Target, mannose-1-phosphate guanyltransferase beta: MALYLSHVRQTSPERLAEGDSFVGNVLVDPSAKIGQGCRIGPSVVIGPNVIIEDGVCLSSSTVLRGARICSHAWVQSSIIGWQSIVGKWVRMESVSVLGEDVIIQDELYVNGARILPHKNITVSSPDPQIIM

Starting nanobody binder, numbered sequentially: QVQLVESGGGLVQAGGSLRLSCAASGSISSDNMMGWYRQAPGKQRELVAAINSYGAIYYADSVKGRFTLSRDNAKNTVYLQMNSLKPEDTAVYYCNVNDYGNYWGQGTQVTVSS

Predicted structure:
Amino acid sequence: MALYLSHVRQTSPERLAEGDSFVGNVLVDPSAKIGQGCRIGPSVVIGPNVIIEDGVCLSSSTVLRGARICSHAWVQSSIIGWQSIVGKWVRMESVSVLGEDVIIQDELYVNGARILPHKNITVSSPDPQIIM
Amino acid sequence: QVQLVESGGGLVQAGGSLRLSCAASGSISSDNMMGWYRQAPGKQRELVAAINSYGAIYYADSVKGRFTLSRDNAKNTVYLQMNSLKPEDTAVYYCNVNDYGNYWGQGTQVTVSS
Repeated sequence: MALYLSHVRQTSPERLAEGDSFVGNVLVDPSAKIGQGCRIGPSVVIGPNVIIEDGVCLSSSTVLRGARICSHAWVQSSIIGWQSIVGKWVRMESVSVLGEDVIIQDELYVNGARILPHKNITVSSPDPQIIM
Repeated sequence: QVQLVESGGGLVQAGGSLRLSCAASGSISSDNMMGWYRQAPGKQRELVAAINSYGAIYYADSVKGRFTLSRDNAKNTVYLQMNSLKPEDTAVYYCNVNDYGNYWGQGTQVTVSS
């Protein structure tokens, strides 16, 4: 991730996001929508048709096509799979891998989880594990 | 290309109920997210509820316990049962299908009078 974005900065810096919400190297697909009051970066890639609601913090993360990150979520070092929803006030950290069409309900803490596709996460996962 | 046909909006008194439906047609993958958004005058469009193909549902806090989302995968149709309606629920409601791209309905007005 960081090496790819460093390469983009050297070769095509106009592709990188600019503005008060962005820190360091951030790549945002033109079709994505980003709310107000967000802090995004460093080392973030936001895919097509992604929706980032207000007050979201993202760092060292990839948000894949169609995913939605709801208001005030805090996401670090994670991959958010296609079309997945991360609920409001969710805290994700330490390499949480989210499969496609996953729903993480509001106000949960997810640390180090590997979540298979289509899962509904209704309780916090504070210790690294695989959720099947 | 996906086409969406919405129905069920209207005028209702507070405490009443409405049922919205949205039928999706066209080329739709088996792994999609369907749902409803709403937009009140002067506000941004907000997610109301979404359901994946396996039946997992996300509800906004403002509608939990009052609204029920369901889908019929064979018909690619999503339903929003809205009970105990409040004036704050007044908005244009938009059907959404997220199938590696967002598809939107034209919107149906829901008006809740006090």

All complexes here are modelled, and every binding outcome is a prediction drawn from them, not a measurement.

## Design 1

Q: Evaluate p.Ala56Ser + p.Asn98Arg against the parent, the best design so far (here the starting nanobody): is the predicted binder better, worse or equivalent?

A: Far worse. In the parent, CDR2's Ala56 rests against target Asn120, and CDR3's Asn98 hydrogen-bonds to the backbone of target Gly66. The variant cannot be placed reliably. Arginine may be too long for this spot, though either swap could be responsible.

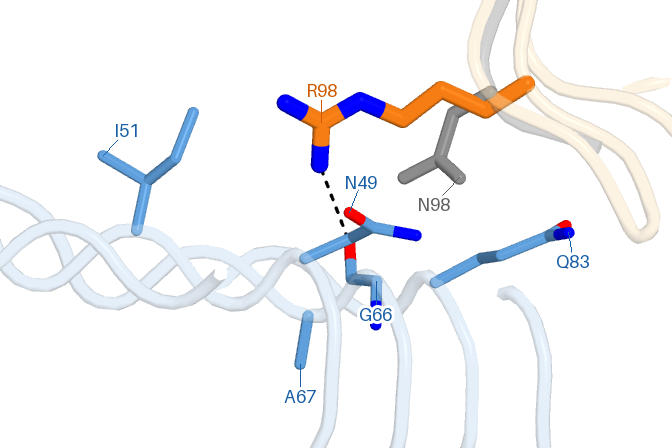
The p.Asn98Arg swap near target Gly66 and Gln83, with the old side chain gray, the new one orange and target residues blue. In every panel, a dashed line is a polar contact in that particular model; some don't hold up in repeat predictions, and the text doesn't count them.

## Design 2

Q: Does p.Asp31Glu + p.Gly101Asn confer improved predicted recognition of the target?

A: No; recognition is about the same. In CDR1, Glu31 gains a backbone hydrogen bond to target Gln83 but, like aspartate, holds a negative charge near target Glu100 and Asp101. In CDR3, glycine only grazed target Asn49, and asparagine finds no stable partner.

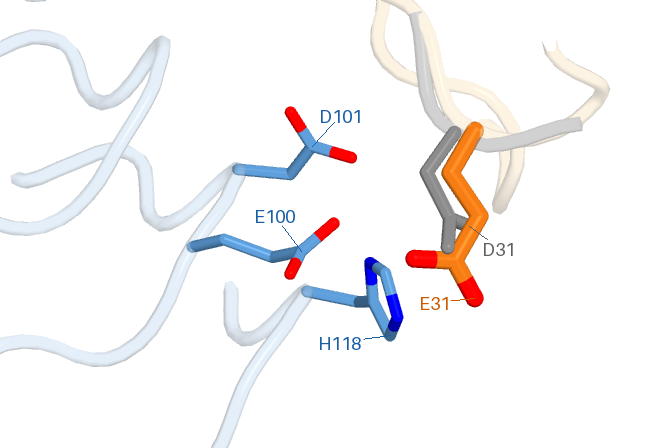
The p.Asp31Glu swap beside target Glu100, Asp101 and His118.

## Design 3

Q: Would p.Ala50Tyr + p.Ile57Lys + p.Tyr58Leu, all in CDR2, be expected to strengthen the binder's grip?

A: No, the predicted grip weakens greatly, and no dependable binding position emerges. The parent's Tyr58 covers target Cys70, Ile85, Gly87 and Ile103 and hydrogen-bonds to target Asp106, a bond leucine cannot make. Tyrosine at 50 might also crowd the target isoleucines that alanine just reached. Neither explanation is tested alone.

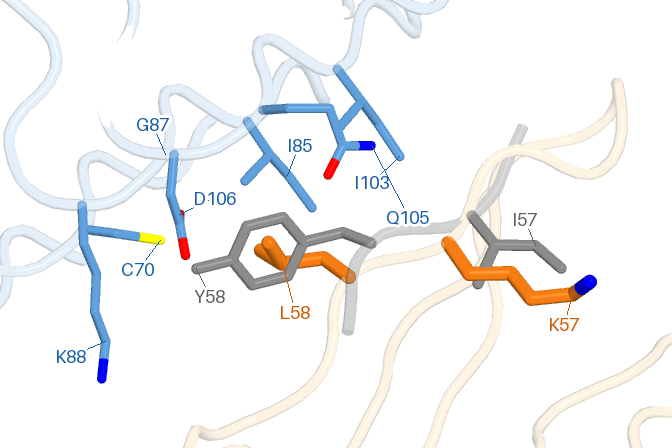
The p.Tyr58Leu and p.Ile57Lys swaps near target Ile85, Ile103, Gln105 and Asp106.

## Design 4

Q: Is the binder predicted to bind better with p.Met33Arg + p.Asn98Ala + p.Tyr100Arg?

A: No, worse. CDR1's Met33 lay against target Ile85, Asp101 and Ile103; arginine keeps only Ile85 of these and reaches the backbone of target Gly66 and Gln83. Ala98 loses asparagine's hydrogen bond, and CDR3's Arg100 brings positive charge beside target Arg65. Lost hydrophobic contact and repulsion may outweigh the new bonds.

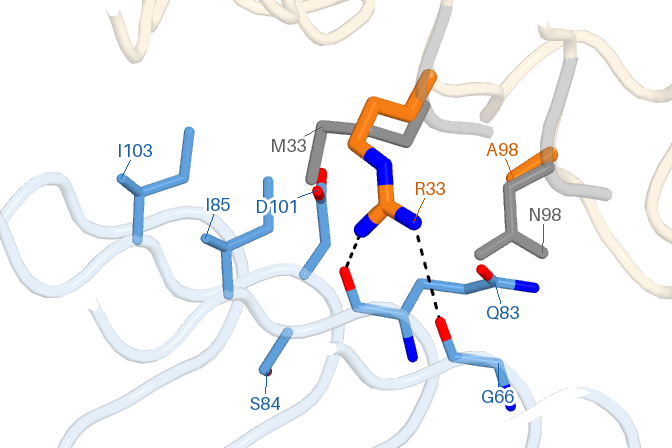
The p.Met33Arg and p.Asn98Ala swaps among target Gly66, Gln83, Ile85 and Ile103.

## Design 5

Q: Does p.Asn98Phe + p.Tyr100Arg weaken the modelled interaction?

A: Yes, it weakens it. Phe98 spreads across target Asn49, Arg65, Gly66 and Gln83 but cannot keep the hydrogen bond to Gly66. Arg100 only skims target Arg65, where tyrosine lay against it. Binder Met33 also loses target Asp101 and Ile103, suggesting that the fit shifts.

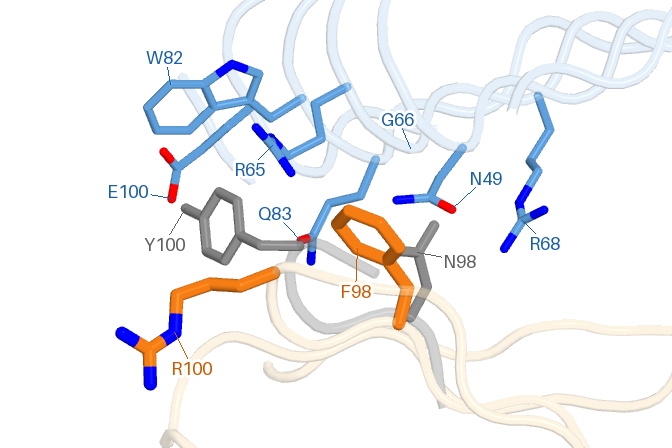
The p.Asn98Phe and p.Tyr100Arg swaps near target Asn49, Arg65, Gly66 and Gln83.

## Design 6

Q: Evaluate p.Asp31Gln + p.Tyr54Ser + p.Asn98Lys: better, worse or equivalent in the prediction?

A: Roughly equivalent. Gln31 drops the negative charge and hydrogen-bonds to target His118. In CDR2, Ser54 trades ring contact with that histidine for a bond to its backbone. Lys98 loses the bond to target Gly66. Gains and losses may cancel.

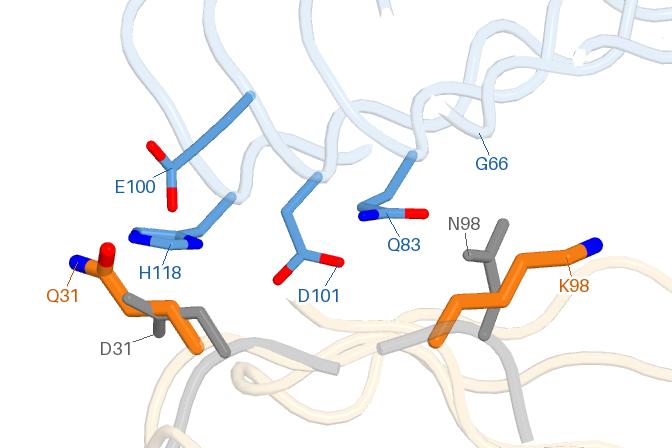
The p.Asp31Gln and p.Asn98Lys swaps with target Gly66, Gln83, Glu100, Asp101 and His118.

## Design 7

Q: Does p.Tyr58Trp + p.Tyr100Phe + p.Gly101Asp improve computed recognition of the target?

A: Yes, recognition improves, and this becomes the parent. Trp58 keeps the hydrogen bond to target Asp106 and contact with target Cys70, Ile85 and Ile103, though not Gly87. Phe100 lies against target Arg65 as tyrosine did, and the binder's new Asp101 merely brushes target Asn49. These contacts do not explain the gain.

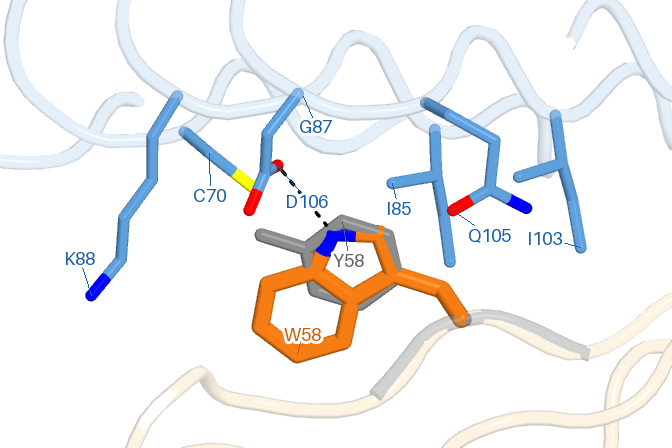
The p.Tyr58Trp swap near target Cys70, Ile85, Ile103 and Asp106.

## Design 8

Q: Would p.Tyr54Gly + p.Asp99Glu strengthen the modelled grip?

A: No, it weakens the grip. Glycine gives up almost all of tyrosine's contact with target His118. In CDR3, Glu99 keeps aspartate's backbone bond to target Gln83 and adds one to target Arg65. The missing side chain at 54 is a plausible cost, as glycine offers neither a ring nor serine's hydroxyl.

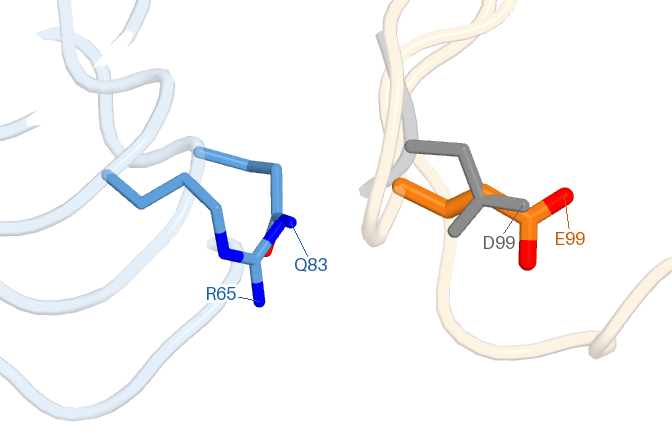
The p.Asp99Glu swap beside target Arg65 and Gln83.

## Design 9

Q: Is the binder expected to bind better with p.Tyr54His + p.Trp58Tyr?

A: Yes, better, making this the new parent. His54 keeps a ring against target His118. The restored Tyr58 still bonds to target Asp106 and regains target Gly87, while binder Ala56 picks up target Ile103. The smaller rings may let CDR2 settle more closely, though their contributions cannot be separated.

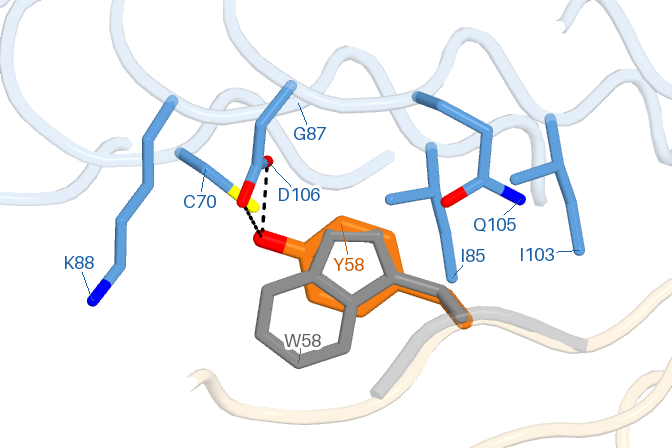
The p.Trp58Tyr swap near target Ile85, Gly87, Ile103 and Asp106.

## Design 10

Q: Does p.His54Tyr + p.Asn98Arg weaken the predicted interaction?

A: Yes, greatly. Tyr54 still meets target His118. Arg98 keeps the bond to target Gly66 but loses target Gln83, while binder Met33 leaves target Ile85 and binder Ala56 leaves target Ile103. Both designs with Arg98 suffer large predicted losses, which suggests a poor fit, although it is never tried alone.

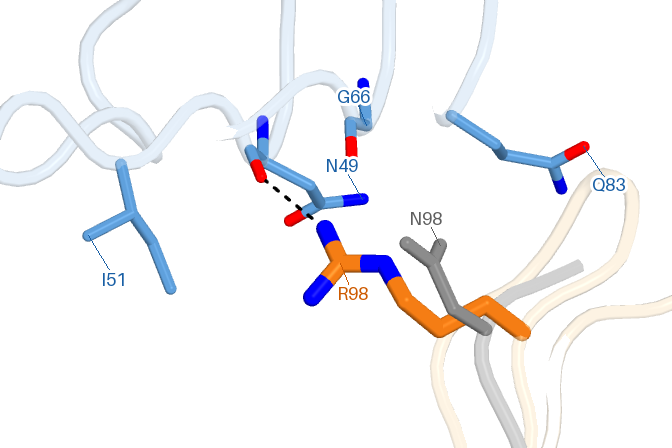
The p.Asn98Arg swap near target Asn49, Ile51, Gly66 and Gln83.

## Design 11

Q: Evaluate p.His54Tyr + p.Phe100Tyr: better, worse or equivalent predicted binding?

A: Worse. The rings keep their target partners, His118 and Arg65, so the contacts explain little. Binder Ala56 again loses target Ile103, as it did with the previous return to Tyr54. The result supports His54 and Phe100 as a pair without showing which matters more.

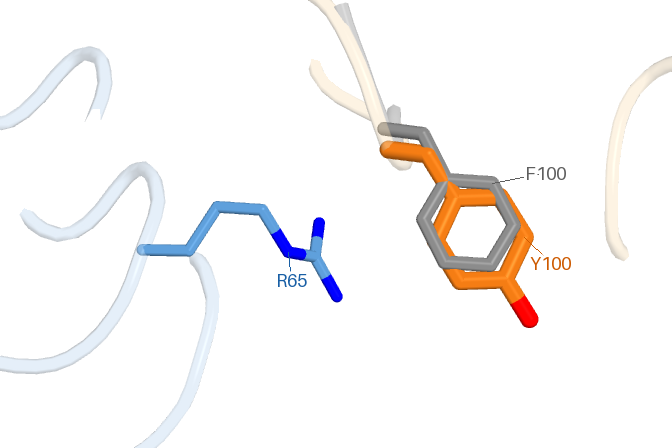
The p.Phe100Tyr swap beside target Arg65.

## Design 12

Q: Does p.Asp31Gly + p.Ile57Thr confer improved recognition in the model?

A: Yes, predicted recognition improves, and this is now the parent. Gly31 removes the charge near target Glu100 and Asp101, and Thr57 keeps isoleucine's backbone bond to target Gln105. Binder Ser53 gains hydrogen bonds to target Asp101 and His118. Neutral Gln31 brought no net gain in design 6, so extra room may matter alongside charge; threonine may also contribute.

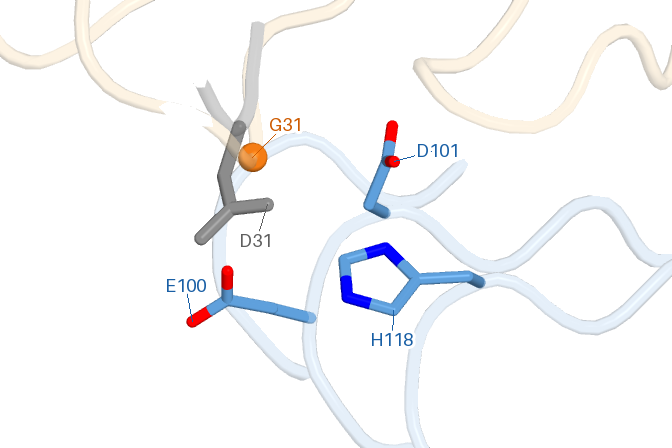
The p.Asp31Gly swap beside target Glu100, Asp101 and His118.

## Design 13

Q: Would p.Gly31Val + p.Asn52Arg + p.Tyr58Ala be predicted to tighten the grip?

A: No, it is predicted to be far weaker, and the model finds no trustworthy arrangement. In the parent, CDR2's Asn52 bonds to the backbone of target Asp101 and His118, a spacing arginine probably overshoots. Alanine removes Tyr58's broad ring contact and its bond to target Asp106, while valine adds bulk at 31. Any of these could contribute.

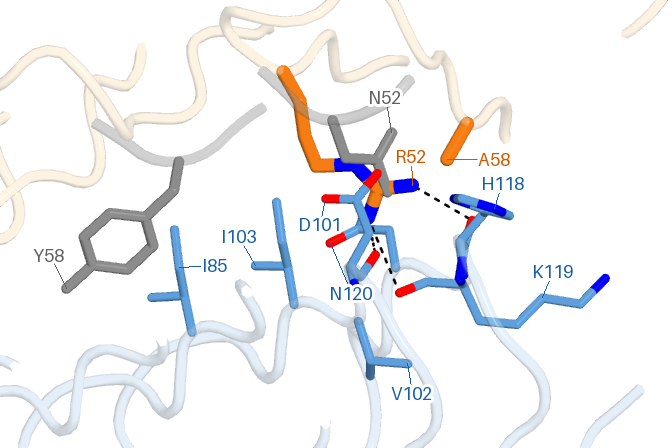
The p.Asn52Arg and p.Tyr58Ala swaps near target Ile85, Asp101, Ile103 and His118.

## Design 14

Q: Is predicted binding better with p.Thr57Ser + p.Asp99Ser?

A: No, about the same, so the parent stays. Position 57 still bonds to target Gln105, and 99 to target Gln83. Both use the binder's backbone, which probably explains why the side chains can change.

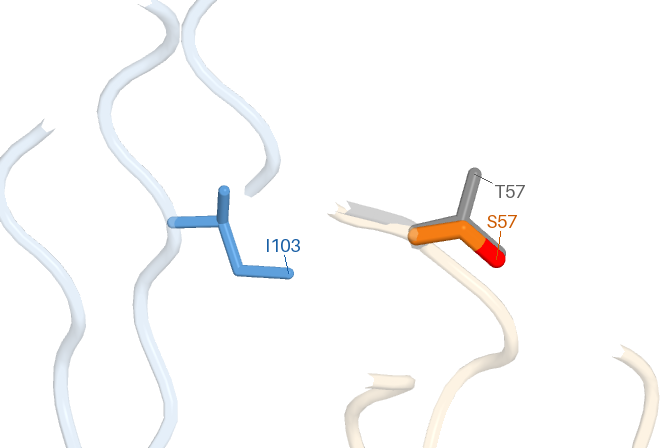
The p.Thr57Ser swap near target Ile103.

## Design 15

Q: Does p.Ala56Tyr + p.Asn98Ser weaken the computed interaction?

A: Yes, it weakens it. Tyr56 meets target Asn120 just as alanine did, gaining no partner for its bulk. Ser98 seems too short to replace asparagine, losing the bond to target Gly66 and most contact with target Gln83.

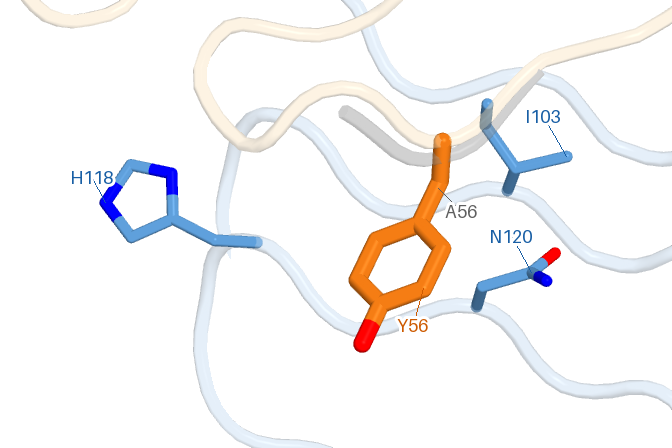
The p.Ala56Tyr swap near target Ile103, His118 and Asn120.

## What the target favors

Design 12 is the best overall, predicted to bind far better than the start. It carries p.Asp31Gly + p.Tyr54His + p.Ile57Thr + p.Tyr100Phe + p.Gly101Asp.

Its sequence: QVQLVESGGGLVQAGGSLRLSCAASGSISSGNMMGWYRQAPGKQRELVAAINSHGATYYADSVKGRFTLSRDNAKNTVYLQMNSLKPEDTAVYYCNVNDFDNYWGQGTQVTVSS

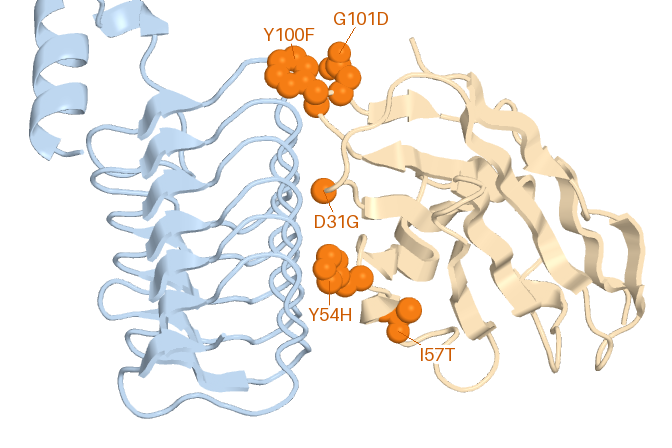
The final complex, with the target pale blue, the binder pale orange and side chains that differ from the start as orange spheres.

The predictions favor hydrophobic cover for target Ile85 and Ile103, supplied by binder Met33 and Tyr58, with the tyrosine also bonding to target Asp106. Around target Asp101 and His118, they favor compact polar side chains, Asn52 and Ser53, with histidine at 54 and glycine at 31. In CDR3 they favor Asn98 beside target Gly66 and a ring, Phe100, against target Arg65.

The unchanged framework adds support: Tyr37 and Leu47 meet target Arg68, while Asp61 and Lys64 form salt bridges with target Lys88 and Asp106, respectively. Positions 57 and 99 bond through their backbones and tolerate serine.

The predictions argue against arginine at binder positions 33, 52, 98 and 100, against a nonaromatic residue at 58, and against glycine at 54. Every swap was tried alongside others, so these preferences are inferences from combinations.